Student: The target is a cupin domain-containing protein from Microbispora: MTANAPTLTRTRLADIAHALATSPDEWIQRVRLSTDGRWYERLHSDDDHEIWLISWLPGQSTGFHDHGGSRGAFAVALGTLREHDVTVERDLHAGDAREFGPDYVHEVRNVSTAPAVSVHVYSPPLSTMSRYDLTDGRLTKVAEEGAEQW

The starting minibinder is: QSLSPKEAAAIEKMFSPDVAKVFKELIEYGDKGDKKGQIKAIEEFIEKHKDSKDPEDRFALRFLKAMKEFLEAQ

Here is the predicted structure of the unmutated complex.
């Protein structure tokens, strides 16, 4: 049994995401696009958090998912993303950031007609992620992934 | 969804004029449903900058080539 990993606050996660998203020299040489689904790459990982860079062609989406008990934040670096939880939608533009608690379930999608880039931060680093379908107003778990799959 | 002044300002702050211009045009043509306009804007940027060594131009070229492929597959 491992001890509980240290964690960062939601505010700190949002600050990290926003700072990287608004500093293009930190990501422009790394970022790619993929027609086979979102492109993503881990920029950083240590005991208390990890950071992912993600790109999105129009229409690309995460589907509904959780974060395995980790807190999270993300910030839009380029373009526009729509965040949808079970009850609320919001559009996020370059420079906007969101943070959320360990039980949050959402879907993120590029609903625009141009590419998007975002920076995502999790604390502790992601260990699992469950995926959900929304049917008749209810989330139904349909898959679970472990960190070894990323 | 039309390009807002805030979105335009963010793109302009982040990128050089030519890179900012083409990303703004993608949104503007896309909001009108003008795929041909999007492709033409991409092709003009590629032709003008294809031999550039500037890291920002290299980034834009990679993204725009992938975006053109996506648009052509629609």
């Amino acid at each position: 049994m491992t001890a509980n990993a240290p964690t960062l606050t939601r505010t700190r996660l949002a600050d990290i995401a926003h700072a990287l998203a608004t500093s293009p020299d930190e990501w422009i040489q790394r970022v790619r696009l993929s027609t086979d689904g979102r492109w993503y790459e881990r920029l950083h990982s240590d005991d208390d958090h990890e950071i992912w860079l993600i790109s999105w062609l129009p229409g690309q989406s995460t589907g509904f998912h959780d974060h395995g008990g980790s807190r999270g934040a993300f910030a839009v670096a380029l373009g526009t993303l729509r965040e949808h939880d079970v009850t609320v939608e919001r559009d996020l533009h370059a420079g906007d950031a969101r943070e959320f608690g360990p039980d949050y379930v959402h879907e993120v999608r590029n609903v625009s007609t141009a590419p998007a880039v975002s920076v995502h931060v999790y604390s502790p680093p992601l260990s699992t992620m469950s995926r959900y379908d929304l049917t008749d107003g209810r989330l139904t778990k349909v898959a679970e992934e472990g960190a070894e799959q990323w | 969804q039309s390009l807002s002044p805030k979105e335009a300002a963010a793109i302009e702050k982040m990128f050089s004029p030519d890179v900012a211009k083409v990303f703004k045009e993608l949104i503007e043509y896309g909001d009108k449903g003008d795929k041909k306009g999007q492709i033409k804007a991409i092709e003009e940027f590629i032709e003008k900058h294809k031999d550039s060594k500037d890291p920002e131009d290299r980034f834009a070229l990679r993204f725009l080539k992938a975006m053109k492929e996506f648009l052509e597959a629609q």

Tutor: All structures and binding effects here are computed, not measured.

Student: The binder's Phe59, in helix 4, rests on the target's Trp27, Ile28 and Val31. Is F59L likely to hurt the interaction?

Tutor: Yes, predicted binding falls sharply. Leucine keeps only Ile28, and the binder's Lys6 loses its salt bridge to target Asp96. The smaller side chain probably cannot span this hydrophobic patch.

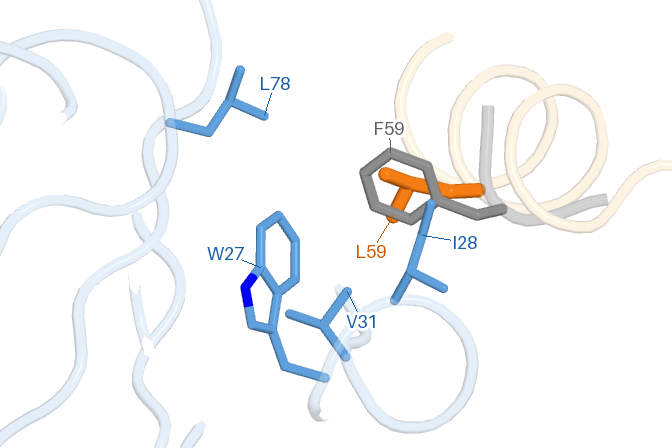
F59L beside target Trp27, Ile28 and Val31, with the old side chain gray, the new one orange and target residues blue. In every panel, a dashed line is a polar contact in that particular model; the discussion ignores those that don't recur across predictions.

Student: Further along helix 4, Phe70 lies against target Leu57 and Pro58. True or false: F70N would boost affinity.

Tutor: False; predicted affinity plunges, and no reliable bound arrangement emerges. A small polar amide is presumably poor cover for those nonpolar residues.

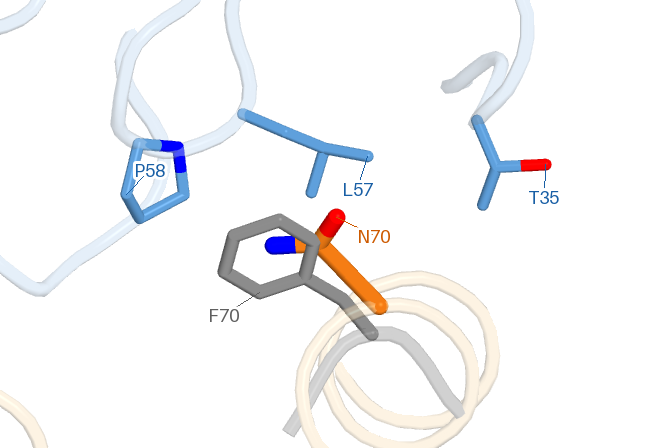
F70N near target Leu57 and Pro58.

Student: Phe63 nestles among target Val31, Arg32, Leu33, Leu78, Pro115 and Val117, while Ala66 touches Leu33. If I introduce F63I and A66Y along with F59L, does binding go down?

Tutor: Yes, it is predicted to drop steeply, leaving the docking uncertain. F59L is damaging alone, so we cannot judge the other two swaps.

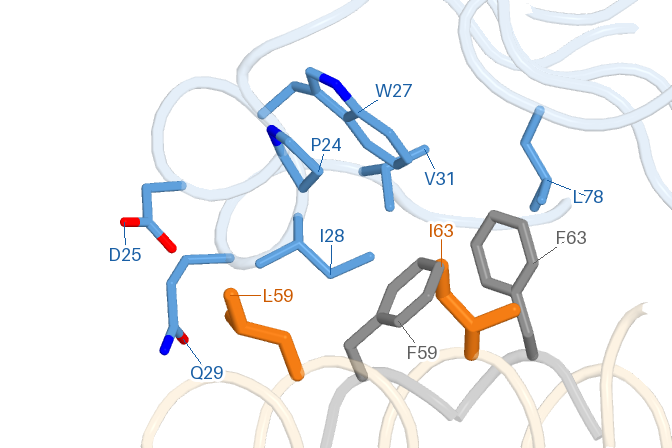
F63I and F59L near target Trp27, Ile28, Val31 and Leu78.

Student: Is F63W, alone in that pocket, likely to hurt?

Tutor: No, the modelled interaction stays about the same. Tryptophan keeps most of the pocket, giving up target Arg32 and adding Ser55 and Ala116. There seems to be room for a larger ring, but no reward.

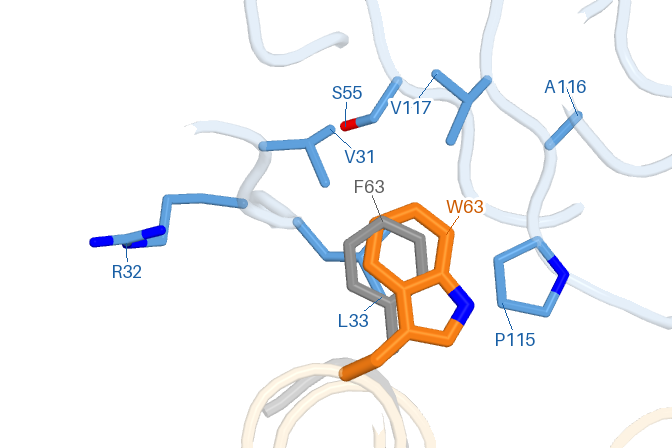
F63W among target Val31, Leu33, Ser55, Pro115 and Val117.

Student: The binder's Gln1 grazes target Arg82 and Asp91. Its Arg62 hydrogen-bonds to the target's Ile28 backbone and leans on Arg32, despite their like charges. True or false: Q1N, R62Q and F63Y together would boost affinity.

Tutor: False; computed affinity falls a long way, with no dependable placement. Burying a hydroxyl in the nonpolar pocket could be costly, but these swaps cannot be separated.

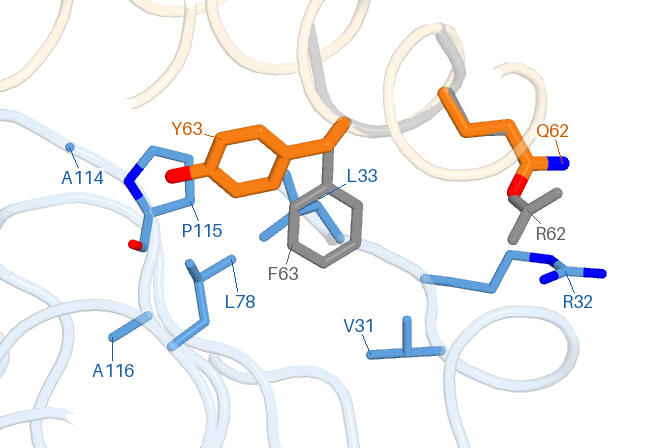
F63Y and R62Q, laid onto the earlier design's pose, near target Val31, Arg32 and Leu33.

Student: Met14, in helix 1, touches target Pro24 and Trp27. With M14I, does binding go down?

Tutor: Yes, it drops in the prediction. Isoleucine retains Pro24 but misses Trp27, perhaps because it is shorter and stiffer than methionine.

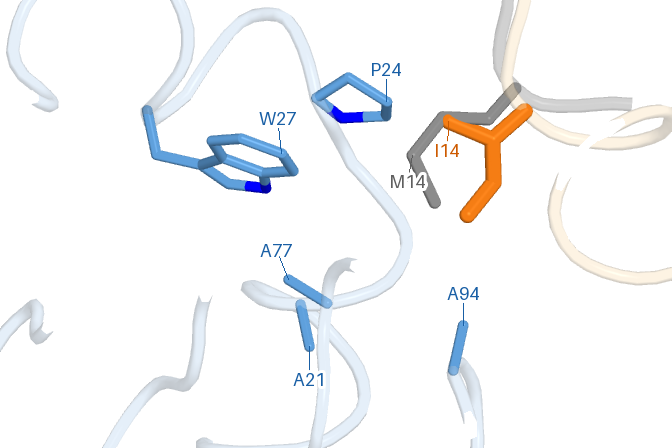
M14I beside target Pro24 and Trp27.

Student: Back at Phe70, over target Leu57 and Pro58, is F70Q likely to hurt?

Tutor: Yes, badly, and the prediction again finds no trustworthy fit. A longer amide does not help, suggesting that this spot needs a broad nonpolar face.

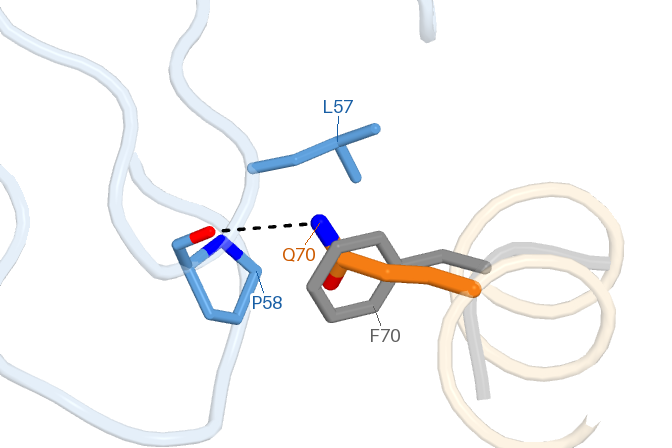
F70Q near target Leu57 and Pro58.

Student: Gln1, at the binder's tip, only skims the target. True or false: Q1H would boost affinity.

Tutor: True, predicted affinity goes up, and this becomes the working design. His1 settles against target His93, where its flat ring plausibly packs better than glutamine could.

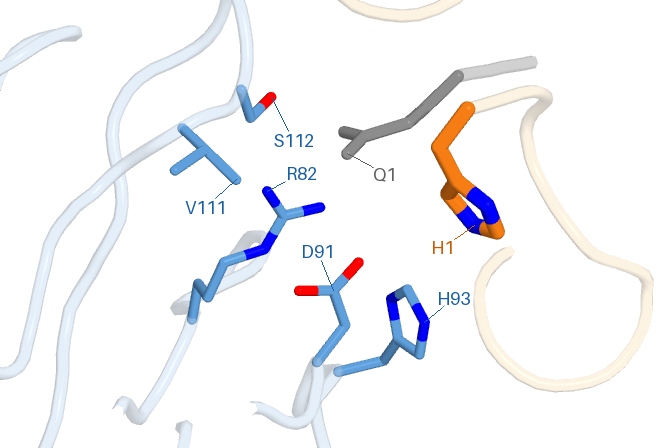
Q1H near target Arg82, Asp91 and His93.

Student: Phe23, in helix 2, presses on target Leu78. If I introduce F23L, does binding go down?

Tutor: Yes, modelled binding weakens. Leucine hardly reaches Leu78, so the ring's extra length probably matters.

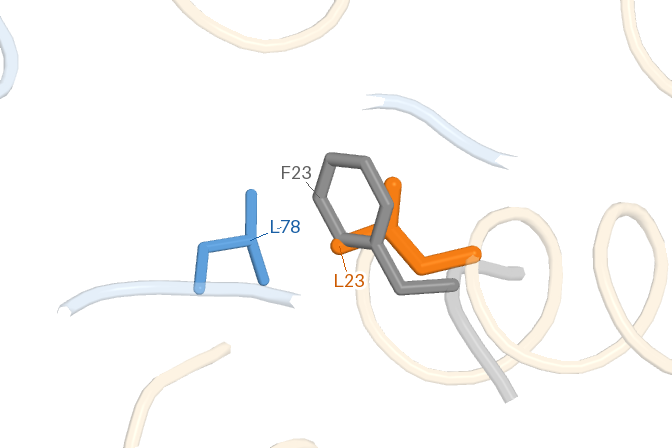
F23L beside target Leu78.

Student: Ala10, in helix 1, touches target Ala94. Is A10Y likely to hurt?

Tutor: No, it should help greatly, and it joins the working design. Tyr10 covers target Thr22 and Gly95 as well as Ala94, apparently filling space that alanine leaves empty. Nearby, the binder's Met14 trades Trp27 for Thr22, and its Phe15 gains Pro24.

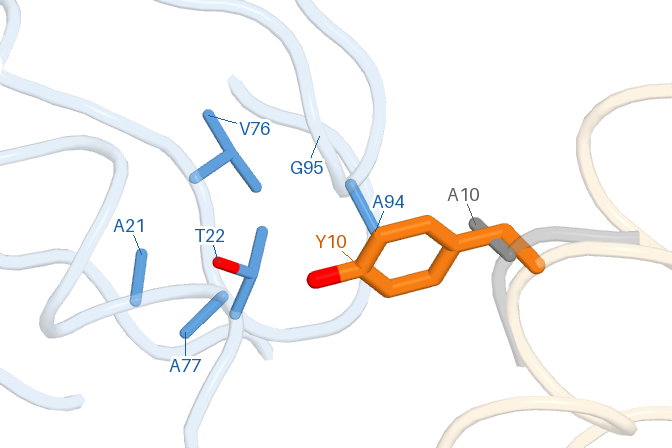
A10Y among target Thr22, Ala94 and Gly95.

Student: In helix 4, Met67 contacts target Pro58 and Pro115, Glu69 brushes Thr35, and Phe70 covers Leu57 and Pro58. True or false: M67L, E69K and F70R together would boost affinity.

Tutor: False; expected affinity is much lower. Leu67 keeps both prolines, Lys69 finds no stable partner, and Arg70 touches Leu57 and hydrogen-bonds to the Pro58 backbone. Losing the ring at 70 is a suspect, given the amide variants, but is not isolated here.

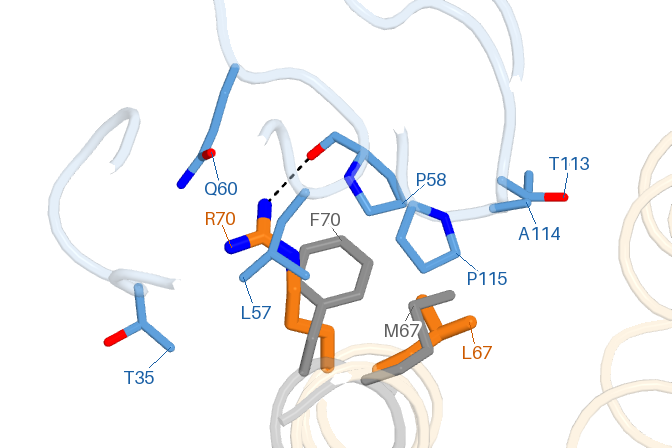
M67L and F70R near target Leu57, Pro58 and Pro115.

Student: Glu7, in helix 1, lies against target His93 and hydrogen-bonds to it. If I combine E7S with F59I and F63Y, at the two hydrophobic sites we discussed, does binding go down?

Tutor: Yes, heavily in the prediction, with no convincing complex. Shrinking residue 59 echoes F59L, though any of the swaps could contribute.

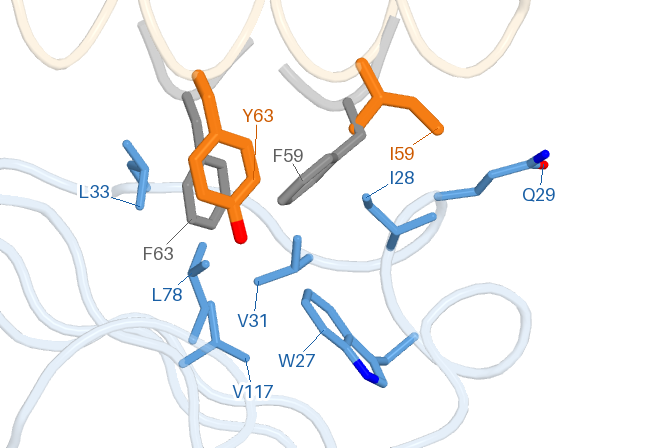
F63Y and F59I near target Trp27, Ile28, Val31 and Leu33.

Student: Ile11, in helix 1, has no lasting target contact, while Met67 and Phe70 sit around target Pro58. Are I11L, M67Y and F70Y together likely to hurt?

Tutor: No, they should help, and all three enter the working design. Leu11 just grazes target Leu78, and Tyr70 keeps Leu57 and Pro58. Tyr67 spreads over Leu33, Leu57, Pro58, Ala114 and Pro115 and hydrogen-bonds to the Thr113 backbone. That wider coverage may explain the gain, but the credit belongs to the set.

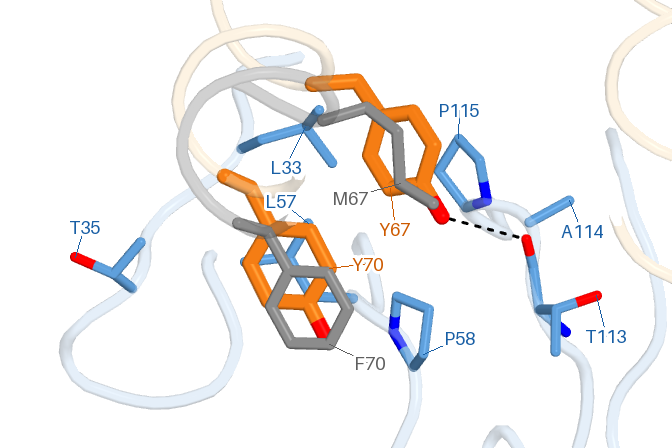
M67Y and F70Y among target Leu33, Leu57, Pro58, Thr113 and Pro115.

Student: Tyr10 now also hydrogen-bonds to the backbone of target Ala21 and Ala77. Met14 touches Thr22 and Pro24, and Ala66 touches Leu33. True or false: Y10A, M14F and A66S together would boost affinity.

Tutor: False; modelled affinity drops markedly. Ala10 keeps only Ala94, Phe14 keeps only Thr22, and Ser66 still meets Leu33. Undoing the valuable tyrosine probably contributes, although the other swaps may too.

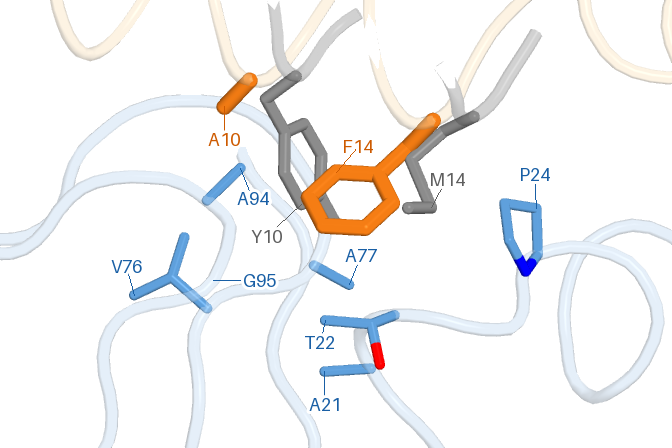
Y10A and M14F near target Ala21, Thr22, Pro24 and Ala94.

Student: His1 rests on target His93, Lys6 pairs with Asp96, and Arg62 hydrogen-bonds to the Ile28 and Val31 backbone. If I introduce H1S, K6R and R62Y, does binding go down?

Tutor: Yes, a large drop is predicted. Ser1 and Arg6 make no steady contact, so keeping the positive charge does not preserve the salt bridge. Tyr62 stays against target Arg32 but bonds to the Leu33 backbone instead. Any of these changes might be responsible.

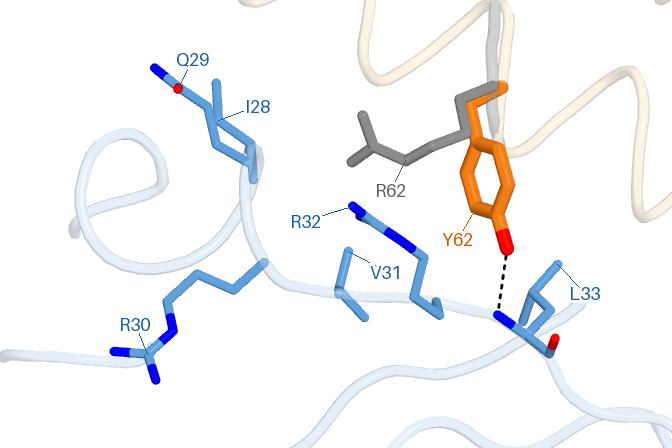
R62Y beside target Ile28, Val31, Arg32 and Leu33.

Student: Tyr67 stretches from target Leu33 to Pro58 and Pro115. Is Y67I likely to hurt?

Tutor: Yes, severely, according to the prediction. Isoleucine touches only Pro115, and the backbone of binder Gly30 loses its hydrogen bond to target Thr113. Being hydrophobic seems insufficient without the reach.

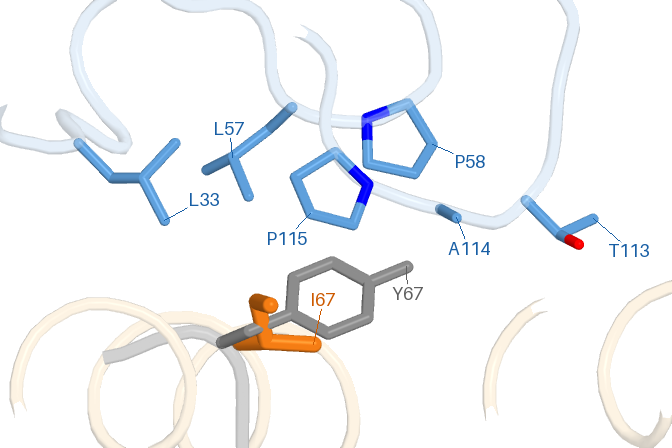
Y67I near target Leu57, Pro58, Thr113 and Pro115.

Student: In the working design, Glu7 hydrogen-bonds to target Thr80 and His93. True or false: E7D would boost affinity.

Tutor: False; predicted affinity stays about level, so Glu7 remains. The shorter aspartate holds His93 but loses Thr80, suggesting that the latter bond adds little.

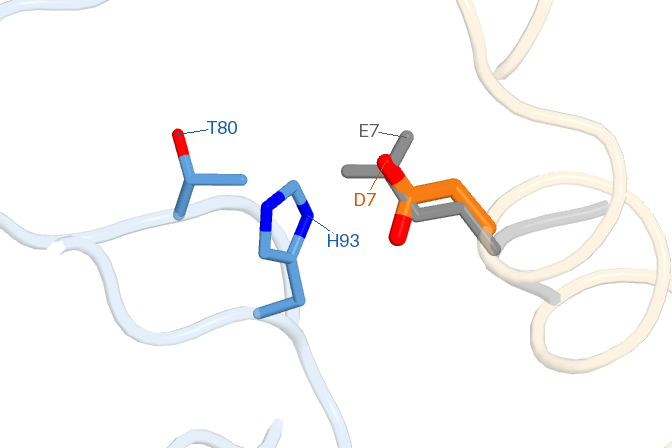
E7D beside target Thr80 and His93.

Student: Besides its packing, Tyr67 hydrogen-bonds to the target's Thr113 backbone. If I introduce Y67F, does binding go down?

Tutor: No, it holds roughly steady in the model, and Tyr67 stays. Phenylalanine loses that bond and Leu33 but keeps Leu57, Pro58, Ala114 and Pro115, while binder Tyr70 gains a bond to the Pro58 backbone. Taken with Y67I, this suggests the ring matters more than the hydroxyl.

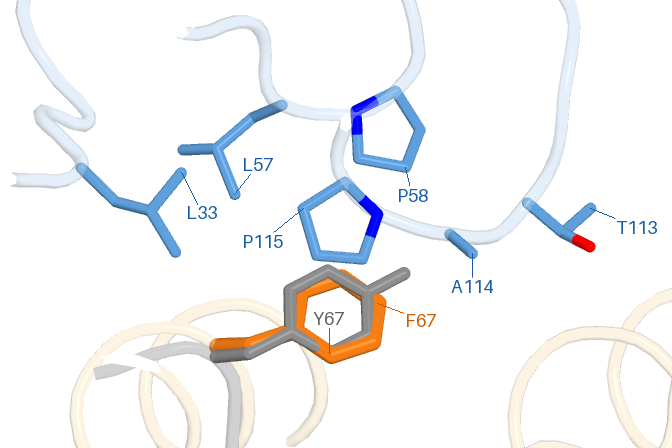
Y67F among target Leu57, Pro58, Thr113, Ala114 and Pro115.

Student: Which design comes out best overall?

Tutor: The one carrying Q1H, A10Y, I11L, M67Y and F70Y, which is predicted to bind far better than the start: HSLSPKEAAYLEKMFSPDVAKVFKELIEYGDKGDKKGQIKAIEEFIEKHKDSKDPEDRFALRFLKAYKEYLEAQ

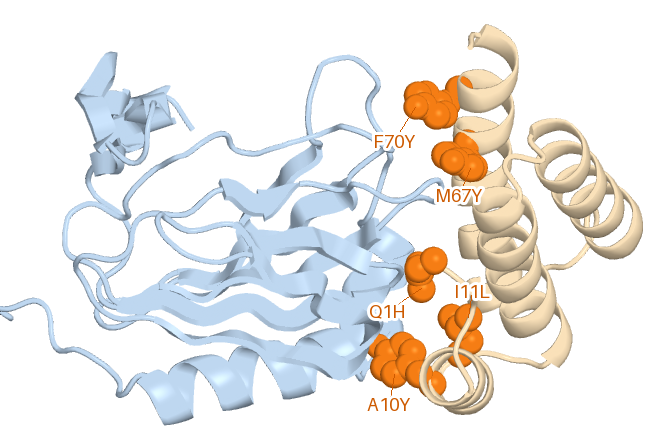
The whole final complex, with the target pale blue, the binder pale orange and side chains that differ from the start as orange spheres.

Student: What does this target want from a binder?

Tutor: The predictions favor aromatic rings along binder helix 4: phenylalanine at 59 over target Trp27, Ile28 and Val31, phenylalanine or tryptophan in the pocket at 63, and tyrosine or phenylalanine at 67 and 70 around target Pro58. Elsewhere on the binder, they favor tyrosine at 10 beside target Thr22 and Ala94, methionine at 14, phenylalanine at 23 against Leu78, and histidine at 1 against His93. Either acidic residue serves at 7. Lys6 and Arg62 are sensible to keep, though neither is changed alone.

They disfavor amides at 70, leucine at 23 or 59, and isoleucine at 14 or 67. Tyrosine at 63 is doubtful, appearing only in combinations that fare poorly. Broad, well-fitted packing seems to count for more here than an extra hydrogen bond.